# Mutating a minibinder against the mercuric resistance operon regulatory protein

The target is the bacterial mercuric resistance operon regulatory protein, with this sequence: MNIQIGEFAKRTACPIQTIRYYEREGLLPPPDRSSGNFRLYSERHIERLQFILHCRSLDMPLNDVRTLLRYRERPDEDCGAVNTLLDKHIEEVERRIEALGVLKHHLCALRETCSDGRAAEACGILQGLSEGSGTCTGDGTHR

The starting design is a 64-residue minibinder, with this sequence: SRLEEYLDQAPILRYMIANTGSAARREELEEQLGVAQVAIESPVRDVRDPEEKEEALRRVRERQ

Structure prediction before any mutation:
Amino acid sequence: MNIQIGEFAKRTACPIQTIRYYEREGLLPPPDRSSGNFRLYSERHIERLQFILHCRSLDMPLNDVRTLLRYRERPDEDCGAVNTLLDKHIEEVERRIEALGVLKHHLCALRETCSDGRAAEACGILQGLSEGSGTCTGDGTHR
Amino acid sequence: SRLEEYLDQAPILRYMIANTGSAARREELEEQLGVAQVAIESPVRDVRDPEEKEEALRRVRERQ
Repeated sequence: MNIQIGEFAKRTACPIQTIRYYEREGLLPPPDRSSGNFRLYSERHIERLQFILHCRSLDMPLNDVRTLLRYRERPDEDCGAVNTLLDKHIEEVERRIEALGVLKHHLCALRETCSDGRAAEACGILQGLSEGSGTCTGDGTHR
Repeated sequence: SRLEEYLDQAPILRYMIANTGSAARREELEEQLGVAQVAIESPVRDVRDPEEKEEALRRVRERQ
């Protein structure tokens, strides 16, 4: 089964420009060409792109996806490196969750300054935003 | 660097698009610009260090 790039993009829900970027980066093998010089993609291309897209949906950096594709081609190799890569990614996601937690804490604190229904002139939310409080110390435990 | 190459390429492609009279040629150039834009956005998305990411975003804005 060989399909052109339009059908390939449709079946994978992937923009054509992204497919071509992955080709240029070597994540997808180059397609064959028809007699009319159209790109022809096989079932192997579909499966490989779906794997790439799944990894990217987990917010994996493209270099990590490249590493996973290499191990997928060498099923006899020790998968300890795959485990390490996944652990590193989990740590990065945990750091982002923590940063969002800090952001949430600051928004909640701002919200509490106007919970008593004061007039806008006395509103602590507007005052806090006006002051441009970038004085987050980076650690909320000793505030 | 590879990001620098795409950042240099994007404004050249925009200029060529603005100056071509051929619809077929414009379509081809717009496709190339689309690929270049993905090539800029993908590595910036993957930068984890906040200072490096802000610098990368600044360089992208300068080339717009």

The site has two neighboring patches. On one, a target helix presents Q17, R20, Y21, R24 and E25. Binder V35, V38 and A39, all in helix 2, lie against this surface, and binder E31 pairs with target R20. From helix 1, binder R2 reaches target E25 and binder Y6 rests on target R24.

The other patch includes target R56, the loop from D59 to P61, and L62, with E92 and R96 nearby. It meets binder S42, R45 and D46 in helix 2 and R48 in the following loop.

All structures and changes in binding described here come from computation, and none has been measured. Each design is made from the running best and compared with it, beginning with the starting design.

## R48D

Predicted binding by the R48D variant falls far behind that of the running best. In the binder's loop, R48 hydrogen bonds to the backbone of target D59 and lies against target E92, despite the like charge of target R96 nearby. With aspartate, the binder has no reliable placement on the target. A short acidic side chain probably cannot replace that hydrogen bond and may be repelled by target D59 and E92.

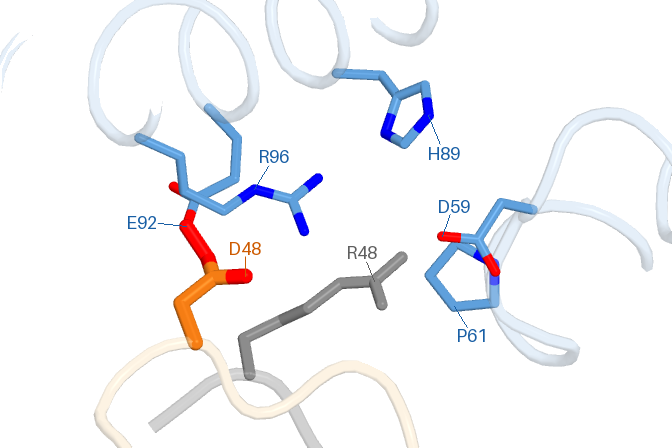
R48D is shown with target D59, P61, H89, E92 and R96, with the old side chain in gray, the new one in orange and target residues in blue. Throughout, dashed lines are the polar contacts of just the one model drawn; the text counts only contacts that most of the models share.

## R45P

With the running best as the baseline, R45P sharply lowers predicted affinity. Binder R45, late in helix 2, forms a salt bridge with target D59 and lies along target R56, hydrogen bonding to its backbone. The variant cannot be positioned with confidence. Proline offers none of arginine's polar contacts and tends to disrupt helices, so either effect could be responsible.

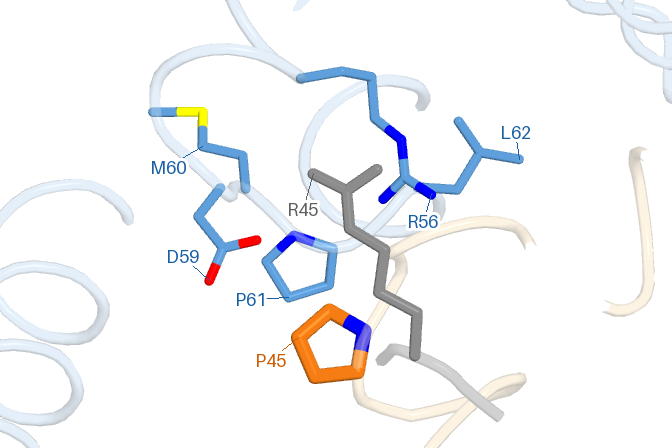
R45P is laid onto the earlier design's pose beside target R56, D59, M60, P61 and L62.

## Q32E

What Q32E is predicted to do to binding, relative to the running best, is improve it. Binder Q32, in helix 2, has no lasting contact with the target, whereas glutamate forms salt bridges with target R20 and R24. The side chains are almost the same size, so the gain likely comes from placing a negative charge beside these arginines. Q32E is carried forward.

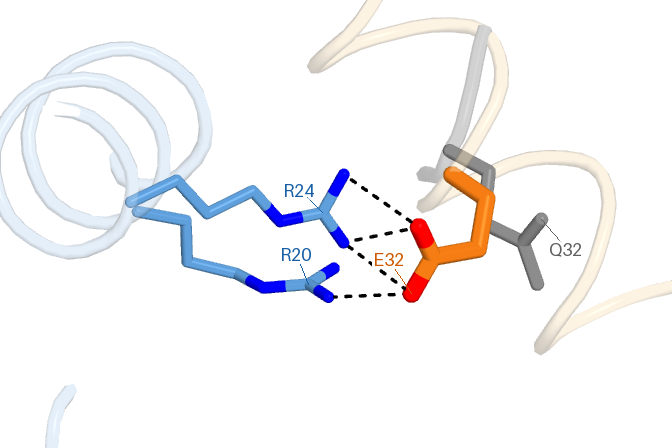
Q32E is shown with target R20 and R24.

## E31N+S42A

Modelled binding by the E31N+S42A variant trails that of the running best. In helix 2, binder E31 forms a salt bridge with target R20, while the neutral asparagine only grazes target Q17 and R20. Alanine at binder position 42 keeps the contact with target Y21 but lacks the hydroxyl that bonds to target R56. Binder R2 gains some contact with target E25, but the design is set aside, and the cost cannot be assigned to either mutation alone.

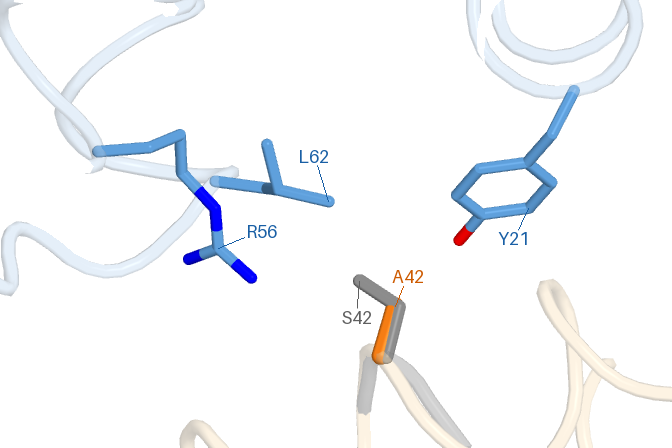
S42A is shown with target Y21, R56 and L62.

## E31V

Against the running best, E31V greatly lowers computed affinity. Binder E31 both leans on target R20 and pairs with its charge, and the valine variant has no dependable bound arrangement. Valine is uncharged and less favorable in a helix, which plausibly makes it a poor match for this position.

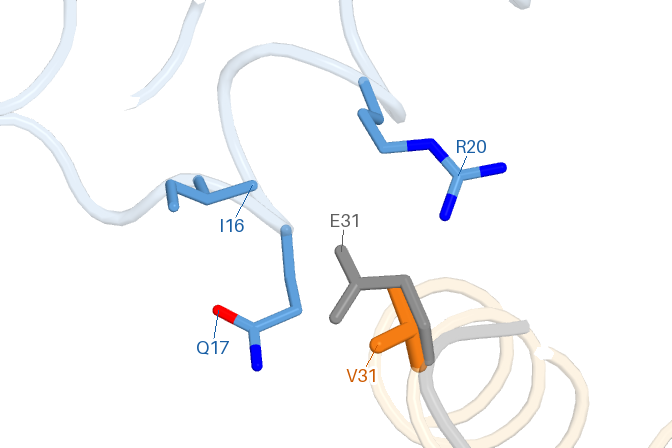
E31V is laid onto the earlier design's pose near target I16, Q17 and R20.

## V35I

What V35I does to predicted binding is essentially nothing. In the middle of binder helix 2, valine and isoleucine both nestle against target Q17, R20, Y21 and R24. There appears to be room for the extra carbon, but it reaches no new partner. The running best keeps valine.

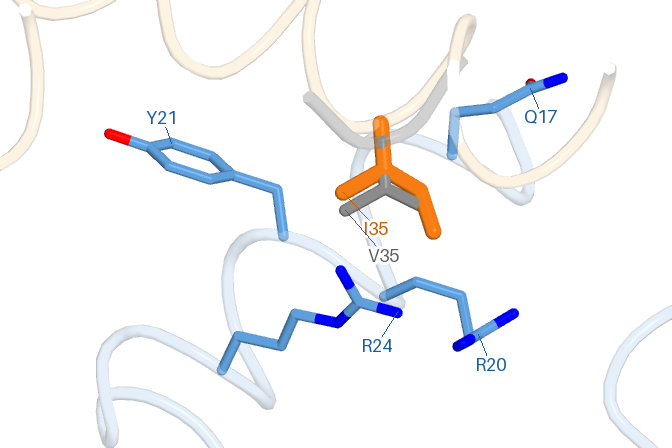
V35I is shown with target Q17, R20, Y21 and R24.

## E62R

Predicted binding by the E62R variant resembles that of the running best. Binder position 62 lies in helix 3, where neither side chain makes a persistent contact with the target. That probably explains why even a charge reversal matters so little, and the mutation is not kept.

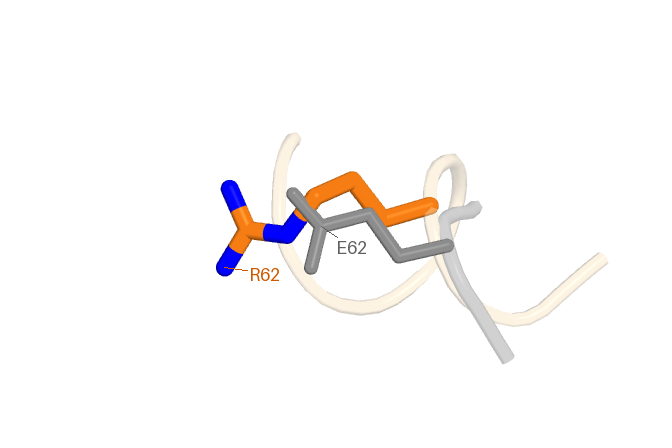
E62R is shown with no target residue close enough to be drawn.

## D46Q+R48Y

With the running best as the baseline, D46Q+R48Y lowers expected affinity by a wide margin. Binder D46 forms a salt bridge with target R56, touches target P61 and hydrogen bonds to the backbone of target L62. In the running best, binder R48 engages both the backbone and the charge of target D59.

The variant's position on the target is uncertain. Each mutation removes a charge that has an opposite partner across the interface, a likely source of the loss, though their shares cannot be separated.

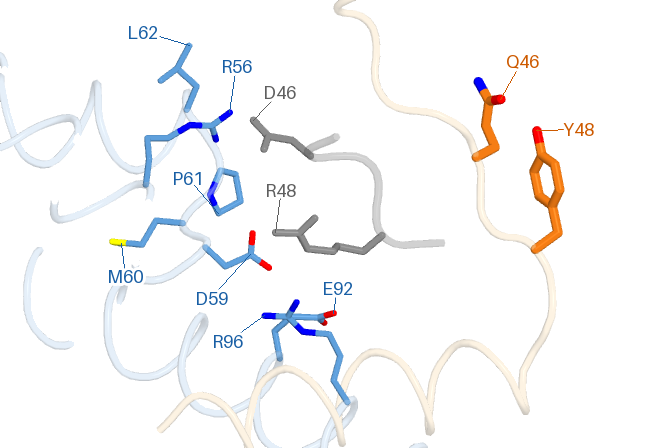
D46Q+R48Y is laid onto the earlier design's pose beside target R56, D59, M60, P61, L62, E92 and R96.

## E31D

Relative to the running best, E31D does almost nothing to modelled binding. The shorter aspartate gives up the salt bridge from binder E31 to target R20 and only brushes target Q17 and R20. Set beside E31V, this suggests that a negative charge in the area matters more than the particular salt bridge. The running best retains glutamate.

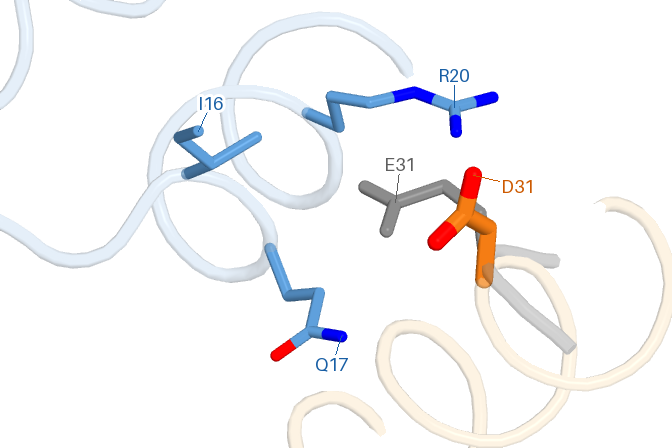
E31D is shown with target I16, Q17 and R20.

## E31R+A39P

Binding by the E31R+A39P variant is predicted to lag far behind that of the running best. Before mutation, binder E31 pairs with target R20 and binder A39 sits against target Y21. Afterward, no trustworthy complex emerges. Arginine may repel target R20, and proline may distort helix 2 where it crosses target Y21, but this design cannot distinguish the two effects.

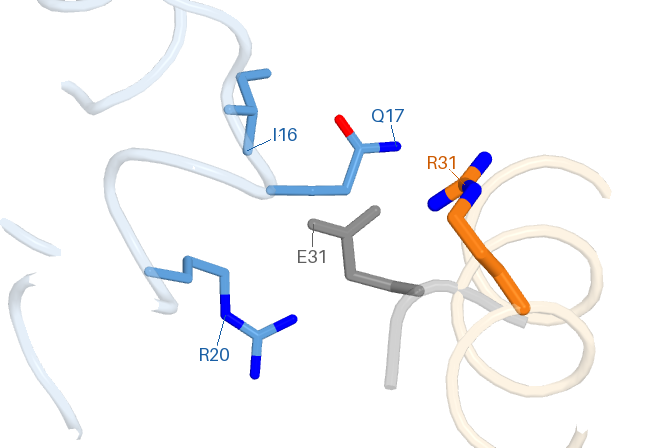
E31R is laid onto the earlier design's pose near target I16, Q17 and R20.

## Y6H+R45Y

Compared with the running best, Y6H+R45Y steeply lowers predicted affinity. Binder Y6, in helix 1, only skims target R24 and E25 at this stage, whereas binder R45 engages target R56 and D59. The variant has no well-defined placement. Loss of the arginine's polar contacts would account for both this result and R45P, although Y6H may also contribute.

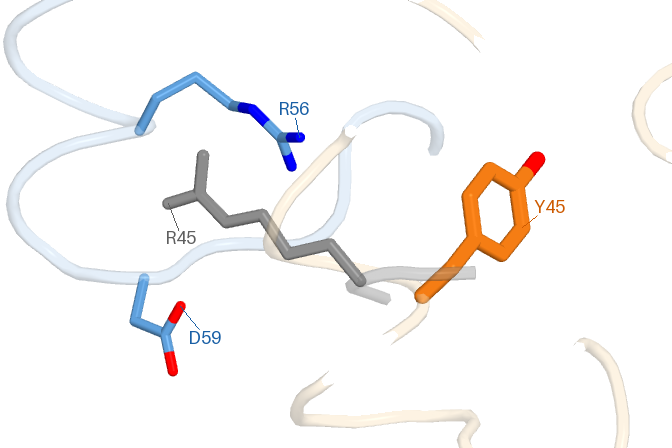
R45Y is laid onto the earlier design's pose beside target R56 and D59.

## S42R

What S42R does to computed binding, relative to the running best, is reduce it severely. The small binder S42 fits against target Y21 and hydrogen bonds to target R56. With arginine, the binder cannot be placed reliably. The long side chain probably crowds this space while bringing a positive charge close to target R56.

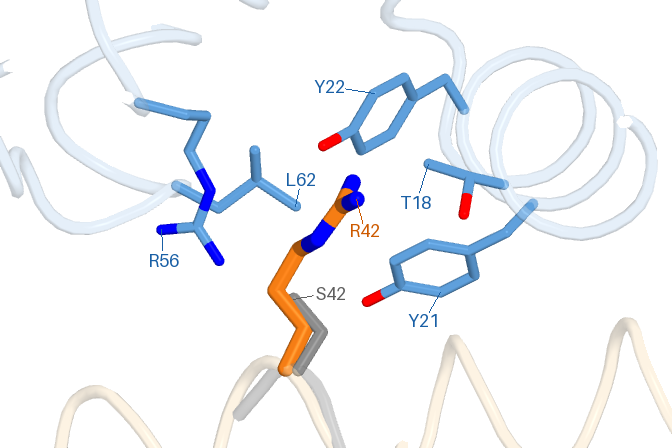
S42R is laid onto the earlier design's pose among target T18, Y21, Y22, R56 and L62.

## E31K

Predicted binding by the E31K variant is far weaker than that of the running best. Lysine replaces the binder's acidic partner for target R20 with a like charge, and no convincing bound arrangement is found. This single mutation supports the inference that binder position 31 needs an acid: aspartate is tolerated, while every design with a neutral or basic residue there fares worse.

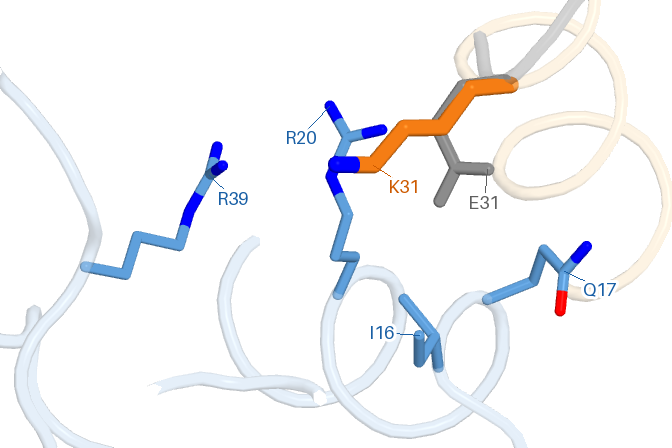
E31K is laid onto the earlier design's pose near target I16, Q17, R20 and R39.

## Q9E+P11E

With the running best as the baseline, Q9E+P11E raises predicted affinity. Neither Q9 nor P11, both in binder helix 1, contacts the target consistently. The new E9 forms a salt bridge with target R24, while E11 still has no regular partner. Binder Y6 also settles against target R24 and gains a hydrogen bond to target E25.

The new charge pair is an appealing explanation, but removing a proline could also steady helix 1, and neither mutation is tested alone. Both join Q32E in the running best.

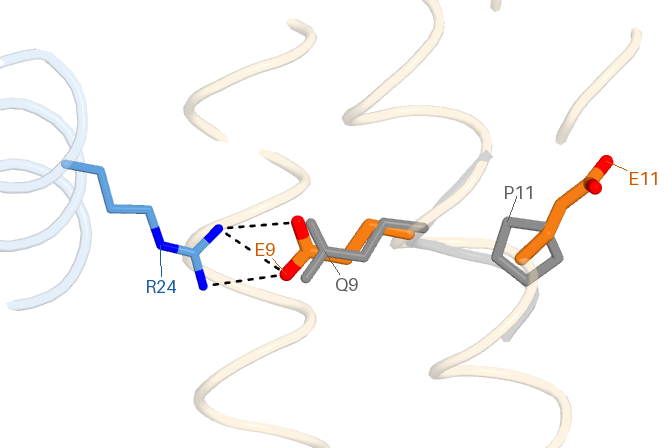
Q9E+P11E is shown with target R24.

## E32D+V35D

The predicted effect of E32D+V35D, relative to the running best, is a large reduction in binding. Binder E32, now paired with target R20, loses steady contact when shortened to aspartate. Binder D35 makes its own salt bridge to target R20, but gives up valine's close fit against target Q17, R20 and Y21.

A new salt bridge therefore need not mean a better design. Burying a charge where valine or isoleucine fits is probably costly, though the loss at binder position 32 may matter too.

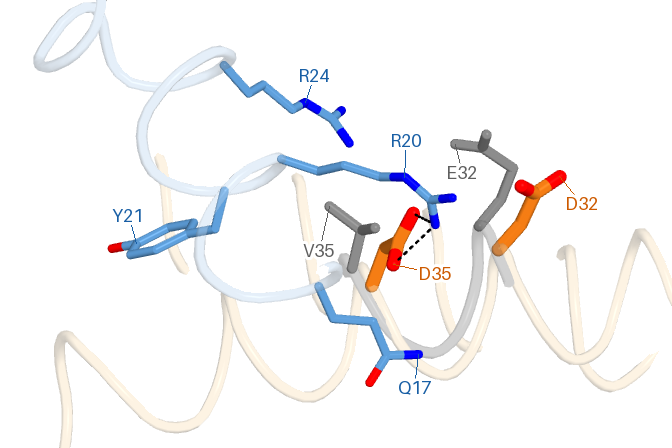
E32D+V35D is shown with target Q17, R20, Y21 and R24.

## E31D in the Q9E+P11E+Q32E background

Computed binding by this E31D variant is about level with that of the running best. Aspartate again exchanges the salt bridge to target R20 for glancing contact with target Q17 and R20. The tolerance for either acid thus persists after the changes to helix 1, and binder E31 stays.

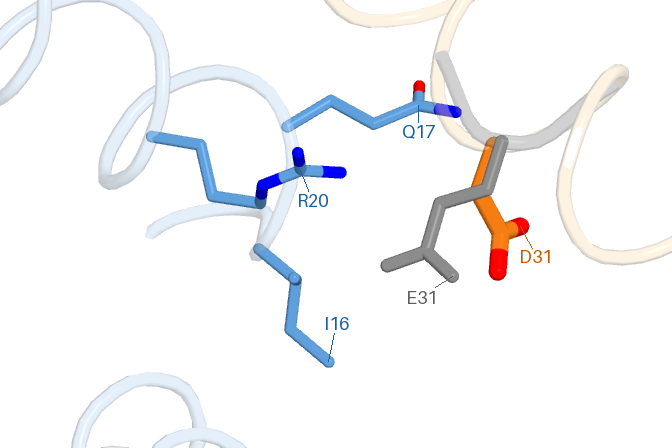
E31D is shown beside target I16, Q17 and R20.

## E31R+D46P

Against the running best, E31R+D46P drastically lowers modelled affinity. The mutations remove the binder's acids that pair with target R20 and R56, along with the side chain that bonds to the backbone of target L62. The resulting complex is too uncertain to interpret. Charge repulsion at one patch and a proline-distorted helix end at the other are both plausible causes.

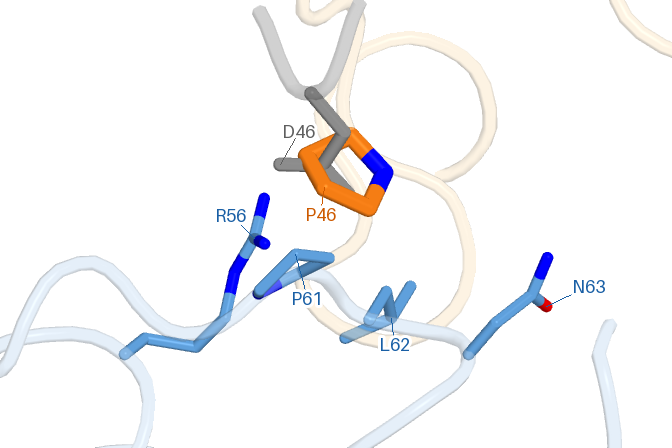
D46P is laid onto the earlier design's pose beside target R56, P61, L62 and N63.

## P43I

What P43I does to predicted binding, relative to the running best, is strengthen it. Proline and isoleucine at this helix 2 position both make only faint contact with target Y21, so the local contacts do not explain the gain.

Elsewhere, binder Y6 now meets target Y21, binder E31 meets target Q17, and binder V38 meets target T18. One reading is that removing proline lets helix 2 take a more regular shape and seat the binder better. P43I is carried forward.

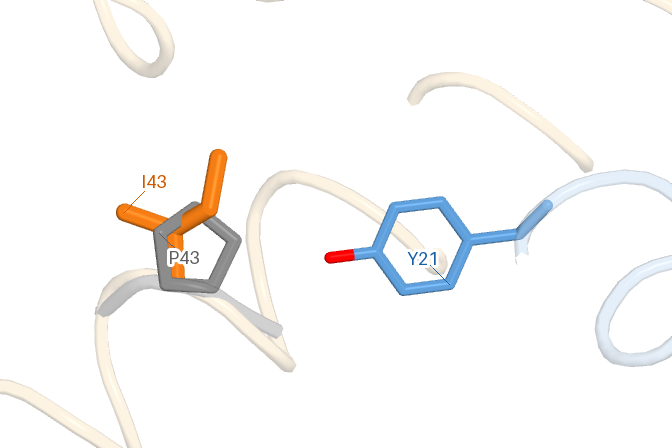
P43I is shown with target Y21.

## R2H

Expected binding by the R2H variant resembles that of the running best. Binder R2, at the start of helix 1, forms a salt bridge with target E25, while histidine rests against the same residue and hydrogen bonds to it. One interaction appears to substitute for the other, and arginine is retained.

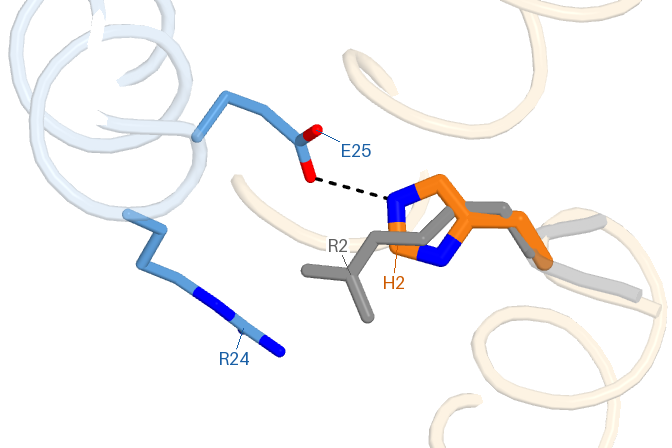
R2H is shown with target R24 and E25.

## The final design

The overall best is Q9E+P11E+Q32E+P43I. It is predicted to bind far better than the starting design, and its interface is modelled with confidence.

Its sequence is: SRLEEYLDEAEILRYMIANTGSAARREELEEELGVAQVAIESIVRDVRDPEEKEEALRRVRERQ

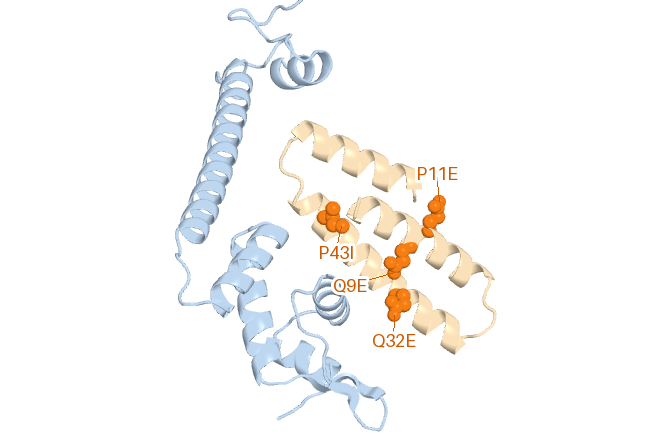
The whole final complex is shown with the target in pale blue, the binder in pale orange and the side chains that differ from the start as orange spheres.

## What this target wants from a binder

The predictions favor acidic side chains around target R20 and R24, supplied by binder E9, E31 and E32. Of these, E32 has a benefit shown in isolation, while E9 arrives together with P11E. Binder position 31 accepts glutamate or aspartate, but valine and lysine are strongly disfavored. Nearby, binder Y6 contacts target Y21, R24 and E25, and either arginine or histidine at binder position 2 can engage target E25.

Around target Y21, the favored surface is compact and largely nonpolar: binder V35, V38 and A39, with isoleucine also acceptable at position 35. Binder position 42 appears to suit a small hydrogen-bonding residue, as serine reaches both target Y21 and R56. At the other patch, the predictions favor keeping binder R45, D46 and R48, which complement the charges of target R56 and D59 and hydrogen bond to the target's backbone.

The predictions argue against positive charge at binder positions 31 and 42, against disturbing the charged residues at binder positions 45, 46 and 48, and, less certainly, against an acid at position 35. They also lean toward helices free of proline. Every design that adds one fares far worse and both that remove one fare better, although only R45P and P43I make such a change alone.